Minibinder substitutions against 6-carboxy-5,6,7,8-tetrahydropterin synthase

Target, bacterial 6-carboxy-5,6,7,8-tetrahydropterin synthase: MYKLNVTDSFSAAHRLCGYEGACKNLHGHNWKVRIAITCSQLDEIGMALDYGIIKKALAEVLESLDHQYLNDLEALNGMNPTSENLARHIFMELSKQITKPGCKVAEVEIFESERSSVVYTND

Starting minibinder, 74 residues: GESKAEREVREFLQVTDRLAEALVEDPGATEEDFEWIQNMQLEQAREKGMSQAVFEAVRQKMAEALAEHRRLYQ

Folding the sequences together gives this model.
């Protein structure tokens, strides 16, 4: 089993609103994202999955979030744009694009800061 | 009709308007928050090759929003 890691980033603004609609201050954020793809096999030249394919797929998913006010995005279905919800969203969208047999999205990690992150996985 | 490039600019400035409105509605927003958002939008305008008029529009929208915020809460 091989695990391939790719990182990228996007910038966006968000507000986190509580149960009764009370909202915290709007914040701009540079979001670092790491993803992991697991693959069970290598091709004829010893590659599990072309990193270019992974990078393109991740960039396309992040483009829909990049430079946006996340609270207005219909694709987030009214969820608070927390790091947890963003990680899950990116996981689901990226999984639609990684279709090579024997490969799957294993992890999406979103960094709240340089020292803390949340990882979404489908375990 | 509207060209692809013209639609891109219109949608970009609509997002800028929404960001400015959200900042004005937030009593806790600081001048640093306004500057961060302005710089984010200016960076995207540069990356997409948008005109100098679009850069000026972003700066104008953000300046007006900051002035309104000060009038409401300061």

The site on the target takes in strand residues S11 to A13 and G28 to N30, loop residues R15, N25, L26 and D66 to Y69, and helical residues E63 and D72. The binder meets it with two helices and the loop between them. All structures and changes in binding described here are computed, and none has been checked by measurement.

In the starting design, the binder's first helix places V15 against target Q68, gathers R18, L19 and A22 around target Y69, and rests L23 on target L26. Binder R18 also forms a salt bridge with target D72. In the loop, binder D26 lies against target R15 and N25 and hydrogen-bonds to the backbone of target L26. On the second helix, W36 covers target G28 and H29, I37 meets target L26, M40 spans target S11, A12 and H67, and Q44 adjoins target H67. Every substitution is in the binder, and each mutant is compared with the baseline, the best design up to that point.

1. G28N with M40E is expected to reduce affinity sharply. Binder G28 only grazes target N25, whereas M40 lies across target S11, A12 and H67 and makes a backbone hydrogen bond to H67. The mutant has no reliable bound structure. A carboxylate may be costly in the space methionine fills, and the loop may need glycine's flexibility, but the two effects cannot be separated.

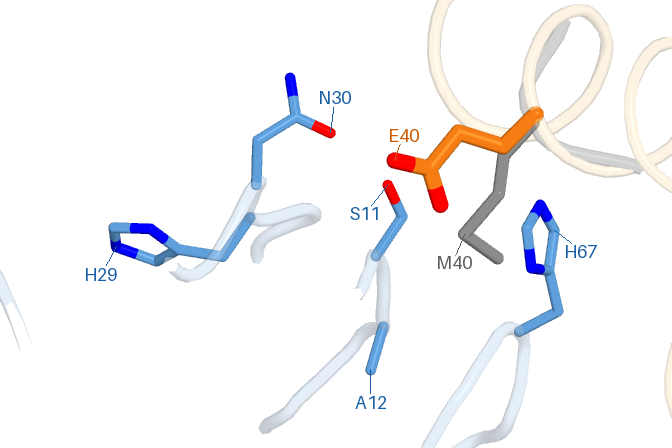
M40E overlaid on the baseline pose, with the old side chain in gray, the new one in orange and target S11, A12, H29, N30 and H67 in blue. These views use one predicted model apiece and draw its polar contacts as dashes; only those that persist from model to model count as bonds in the text.

2. The pair R18K and D26E is expected to reduce affinity. Both substitutions preserve charge, yet the mutant cannot be placed on the target with confidence. Lysine lacks the flat guanidinium group that binder R18 offers to target Y69 and D72. Glutamate is a carbon longer than binder D26, which may upset the hydrogen bond to the target L26 backbone.

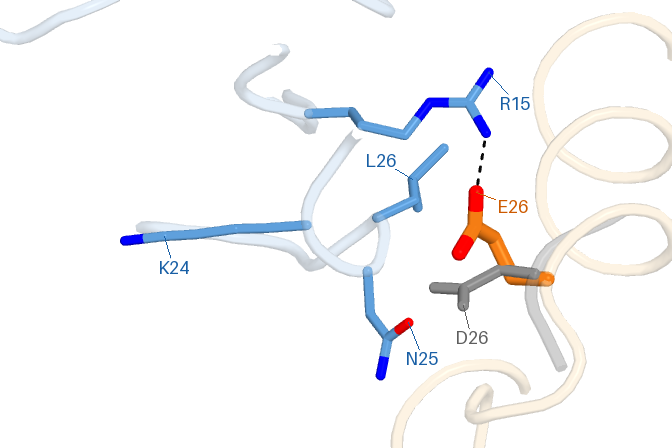
D26E beside target R15, K24, N25 and L26.

3. Affinity is expected to fall with M40L and Q44L. Binder L40 keeps the contacts with target S11 and H67, including the backbone hydrogen bond, but loses target A12. Binder L44 sits against target H67 as glutamine did. Branched leucine may lack methionine's reach, although the substitution at 44 could also contribute.

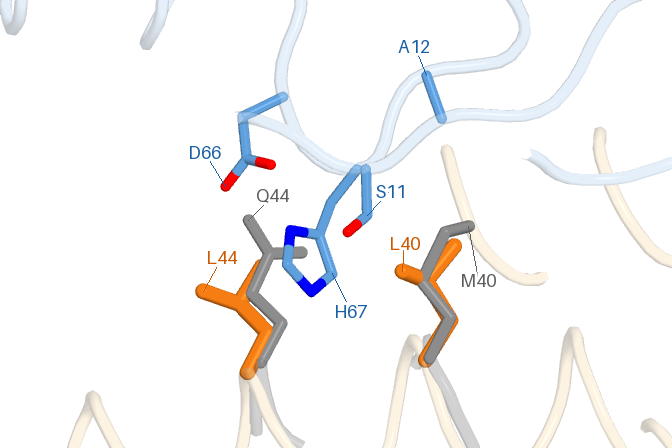
M40L and Q44L with target S11, A12, D66 and H67.

4. L19K is expected to reduce affinity greatly. In the baseline, binder L19 presses against the ring of target Y69, and with lysine there the binding mode becomes uncertain. The likely cost is exchanging a nonpolar contact for a charged group that must give up water to enter the interface.

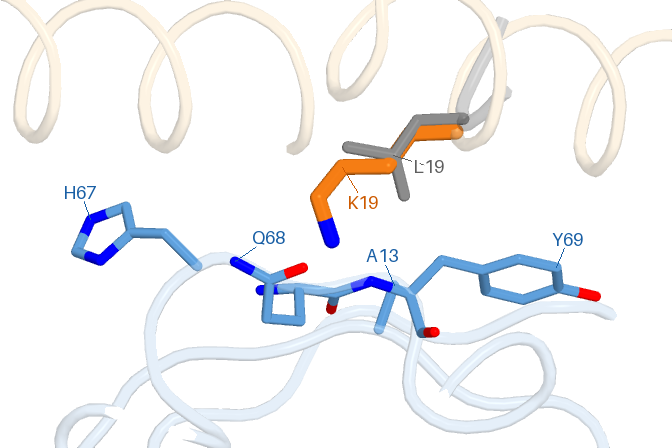
L19K overlaid on the baseline pose, near target A13, H67, Q68 and Y69.

5. A large reduction in affinity is expected for M40Y. No dependable complex emerges to show what replaces methionine's contacts with target S11, A12 and H67. Methionine is slender and can bend to fit, while a rigid ring may hold the helix away from the target and disturb the backbone hydrogen bond to H67.

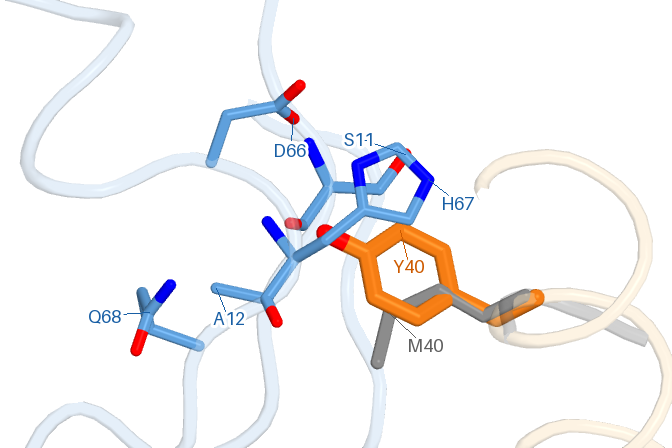
M40Y overlaid on the baseline pose, among target S11, A12, D66, H67 and Q68.

6. L19Y is expected to reduce affinity by a wide margin. Tyrosine could in principle stack with target Y69, which binder L19 contacts, but the mutant settles into no convincing pose. Taken with L19K, this suggests a spot suited to a compact nonpolar side chain, with little tolerance for charge or added bulk.

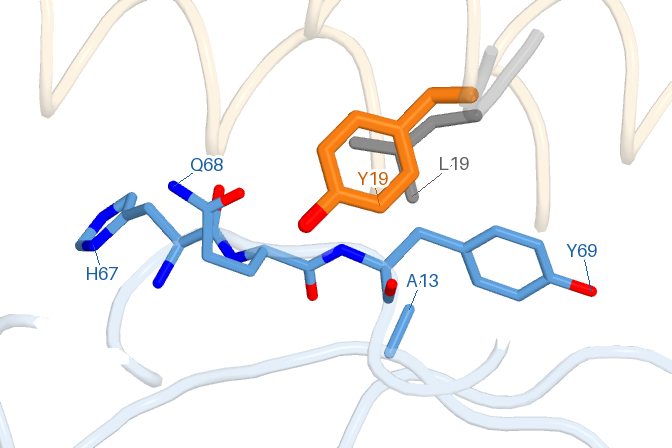
L19Y near target A13, H67, Q68 and Y69.

7. Together, V15L and D26H are expected to lower affinity. Binder V15 sits against target Q68, whereas leucine only skims target H67, Q68 and Y69. Binder H26 contacts target K24 and N25 and hydrogen-bonds to the backbone of target C23 and N25, in place of target L26.

Elsewhere, binder E25 gains a salt bridge with target R15 and binder D33 a hydrogen bond to target N25, while binder M40 loses target S11. The new polar contacts apparently do not repay what is lost at the two helices and the loop.

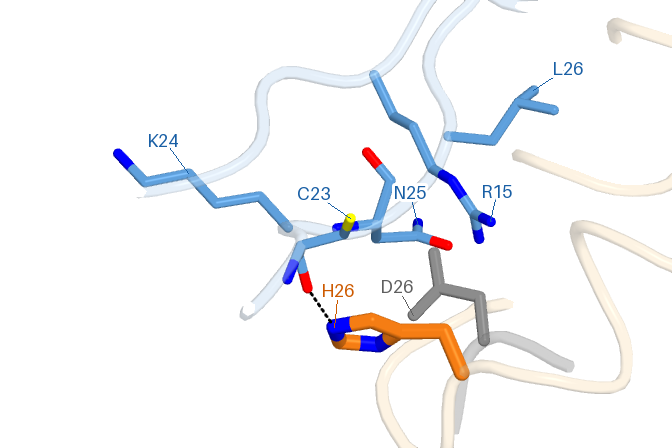
D26H with target R15, C23, K24, N25 and L26.

8. Combining A22L with W36H is expected to reduce affinity severely. Binder A22 contacts target Y69 and binder W36 covers target G28 and H29, but the mutant's placement is too uncertain to read new contacts. One substitution adds bulk and the other shrinks a broad aromatic surface. This mutant alone cannot show which matters.

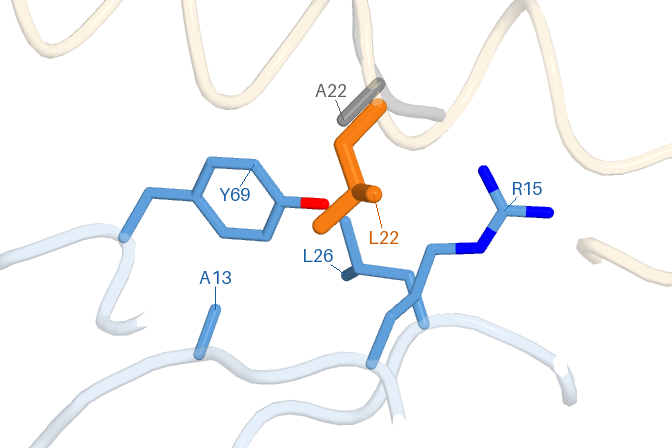
A22L overlaid on the baseline pose, near target A13, R15, L26 and Y69.

9. Q41M is expected to leave affinity essentially unchanged. Glutamine and methionine both make only glancing contact with target H67, so the extra hydrophobicity probably has little to act on. The starting design remains the baseline.

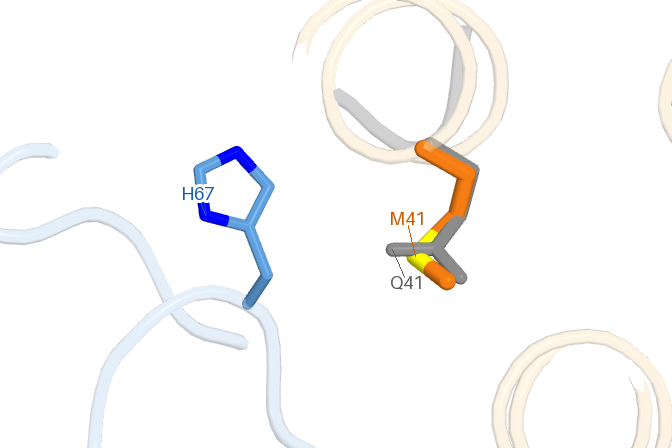
Q41M beside target H67.

10. With L23H and W36M, the expected result is a steep reduction in affinity. Binder L23 normally meets target L26 and binder W36 meets target G28 and H29, and the mutant yields no trustworthy complex. Histidine is a more polar partner for leucine, and methionine cannot supply the flat face that tryptophan lays over a glycine. Either change could be responsible.

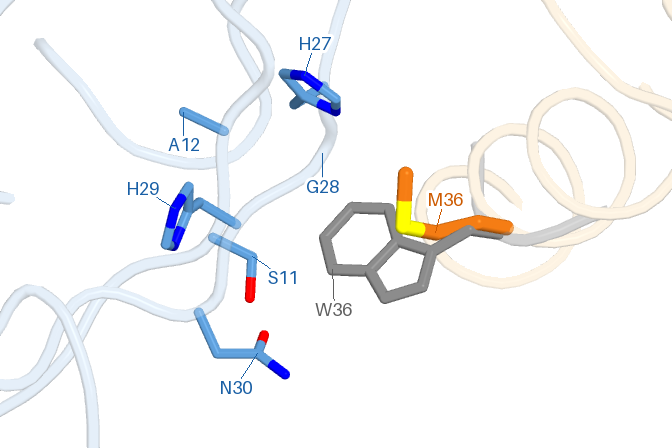
W36M overlaid on the baseline pose, near target S11, A12 and H27 to N30.

11. Q44G is expected to enhance affinity. Removing the side chain leaves binder position 44 with only a faint contact to target H67. However, binder E47 gains a hydrogen bond to that histidine and binder W36 now reaches target N30. The vacated space may let the second helix settle more favorably, even though binder E47 comes near the like-charged target D66. This mutant becomes the baseline.

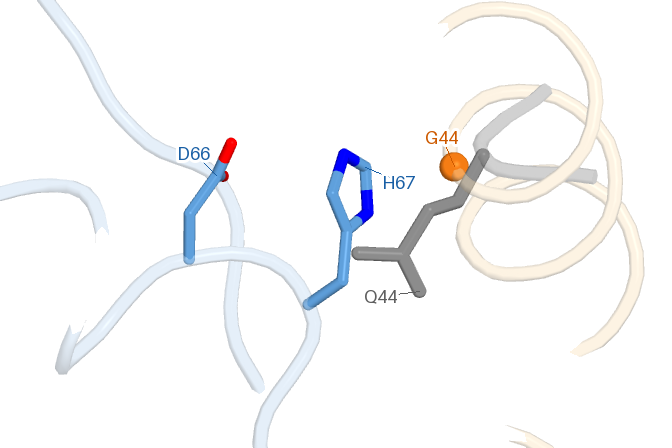
Q44G next to target D66 and H67.

12. Enhanced affinity is expected from D26Q with D33L. Binder Q26 keeps aspartate's contact with target N25 and its hydrogen bond to the target L26 backbone, and it also lies against L26 itself. Binder L33 makes a full contact with target L26, which D33 only brushed.

Binder L23 and I37 lose touch with that leucine, and binder W36 loses target N30. Replacing two carboxylates near a nonpolar side chain plausibly outweighs these losses, though neither substitution can take the credit alone. Both join Q44G in the baseline.

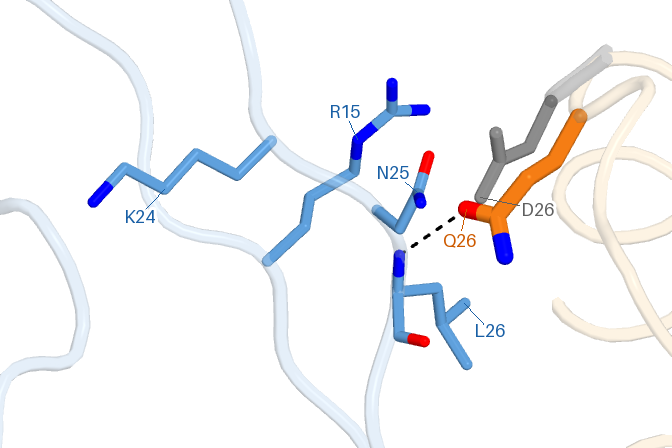
D26Q with target R15, K24, N25 and L26.

13. Q26L plus L33N is expected to reduce affinity substantially. Leucine at binder position 26 contacts target R15, N25 and L26, but its side chain cannot make glutamine's hydrogen bond to the target backbone. Binder N33 only grazes target N25, L26 and H27, giving up a nonpolar contact with L26.

Binder L23 and I37 return to target L26 and binder G28 gains a backbone hydrogen bond to target N25, while binder E43 loses its contact with target H67. The outcome is consistent with a need for a polar tip at 26, a nonpolar side chain at 33, or both.

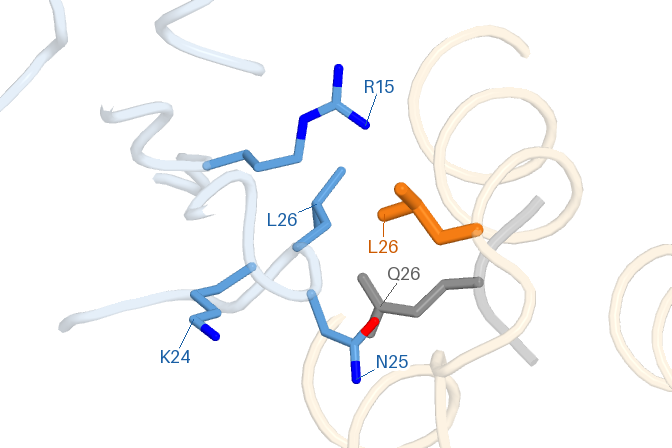
Q26L with target R15, K24, N25 and L26.

14. On its own, A22L is expected to enhance affinity. Alanine contacts only target Y69, whereas leucine bridges target Y69 and L26, probably filling nonpolar space between them. Binder L23 regains target L26 and binder L33 loses it. Binder R18 lies less snugly against target D72 but keeps the salt bridge.

This result points to W36H as the likelier problem in mutant 8, although the baseline has changed since then. A22L is carried forward with D26Q, D33L and Q44G.

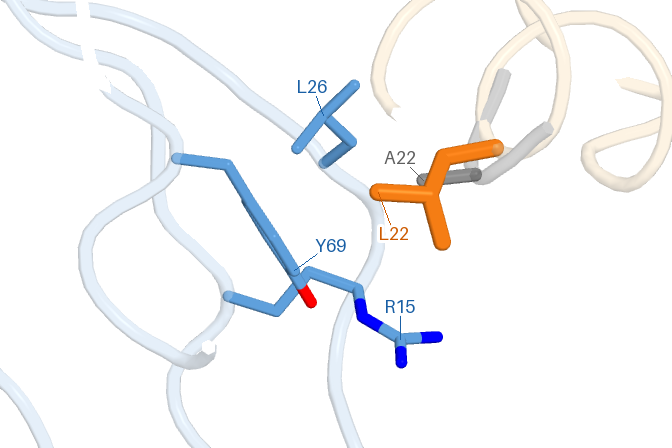
A22L with target R15, L26 and Y69.

15. G44Y is expected to cause a large reduction in affinity. Tyrosine makes fuller contact with target H67 than glycine does, and binder K48 gains a salt bridge with target E63. However, binder E43 loses its contact with target H67 and binder E47 loses its hydrogen bond to it. Bulk at 44 seems to displace these neighbors from the histidine.

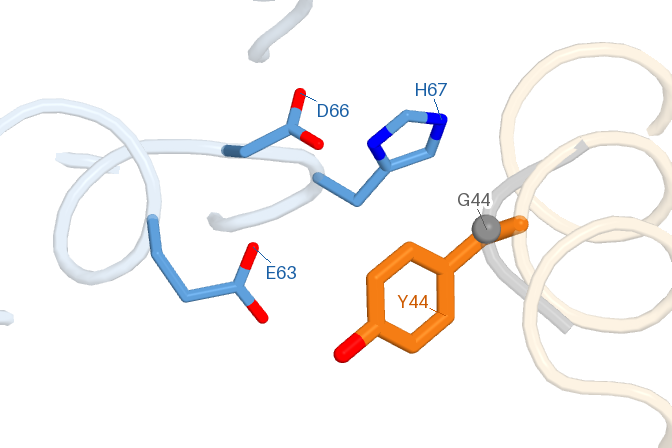
G44Y near target E63, D66 and H67.

16. For V15Y with L22Q, affinity is expected to drop heavily. The baseline has binder V15 against target Q68 and binder L22 between target L26 and Y69, while the mutant has no well-defined bound arrangement. Tyrosine may crowd the first site, and glutamine brings a polar amide to the second, largely nonpolar one. Their shares of the loss are unknown.

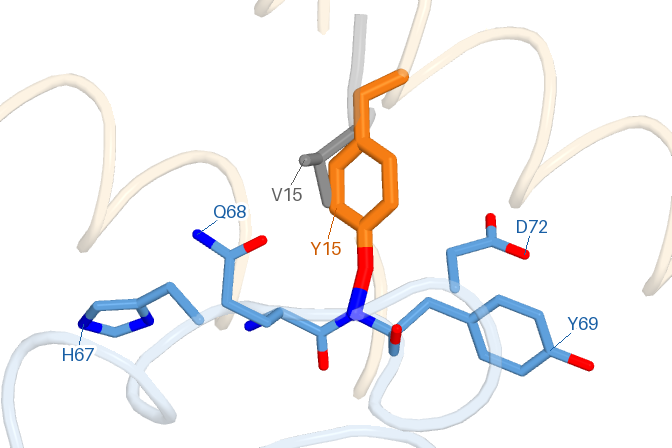
V15Y near target H67, Q68, Y69 and D72.

17. Q26D and G44R together are expected to reduce affinity strongly. Binder D26 keeps the hydrogen bond to the target L26 backbone but loses glutamine's other contacts with target N25 and L26. Binder R44 lies against target H67 and forms salt bridges with target E63 and D66. Binder K48 also pairs with target E63, and binder L33 regains target L26.

As with G44Y, binder E43 loses its contact with target H67 and binder E47 its hydrogen bond. The salt bridges, which probably compete with water, do not appear to offset the losses there and at the loop.

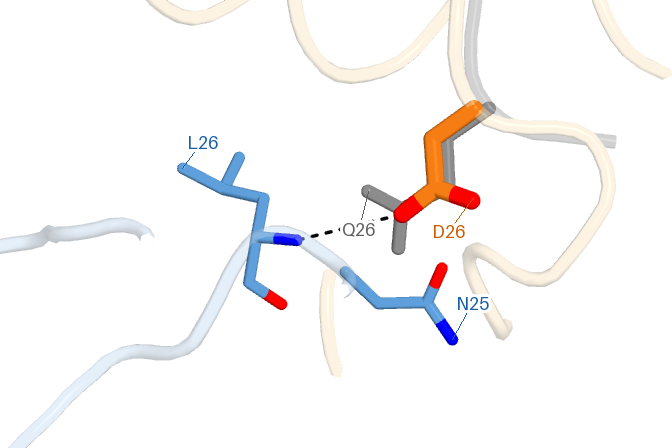
Q26D beside target N25 and L26.

The best design overall is mutant 14, which carries A22L, D26Q, D33L and Q44G. Its interface is modelled with confidence, and it is expected to have much higher affinity than the starting design.

Final sequence: GESKAEREVREFLQVTDRLAELLVEQPGATEELFEWIQNMQLEGAREKGMSQAVFEAVRQKMAEALAEHRRLYQ

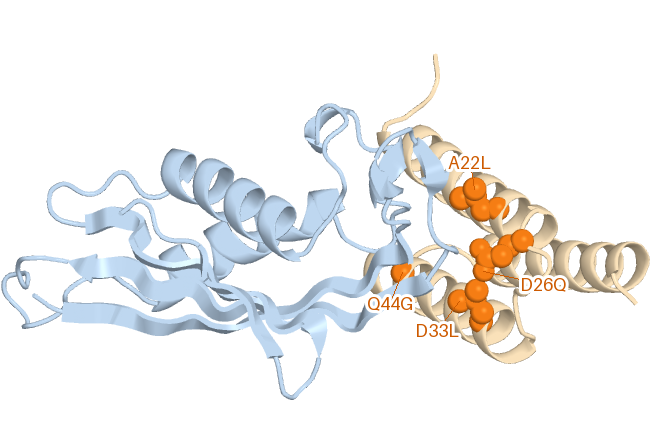
The whole final complex, with the target in pale blue, the binder in pale orange and side chains that differ from the start as orange spheres.

The predictions favor a binder that covers target Y69 and L26 with medium-sized nonpolar side chains: leucine at 19, leucine at 22 bridging the two, and leucine at 23. Alongside them, the best design keeps valine at 15 against target Q68 and arginine at 18 paired with target D72. In the loop, the preference is for glutamine at 26, which both contacts target L26 and hydrogen-bonds to its backbone. It is supported only in combination with leucine at 33, which loses its own contact with target L26 in the final design.

On the second helix, the predictions favor tryptophan at 36 over target G28 and H29, and flexible methionine at 40 across target S11, A12 and H67. Glycine at 44 appears to leave room for binder E43 and E47 to engage target H67, while position 41 seems to matter little.

The changes to avoid are charge or an aromatic ring at 19, a ring at 40 and bulk at 44. Evidence from paired substitutions also argues against shrinking W36, enlarging V15, putting charge or branching at 40, and making 22 or 23 polar. Extra salt bridges at the edge of the site bring no net gain in predicted affinity in mutants that also lose contacts around target H67 or L26.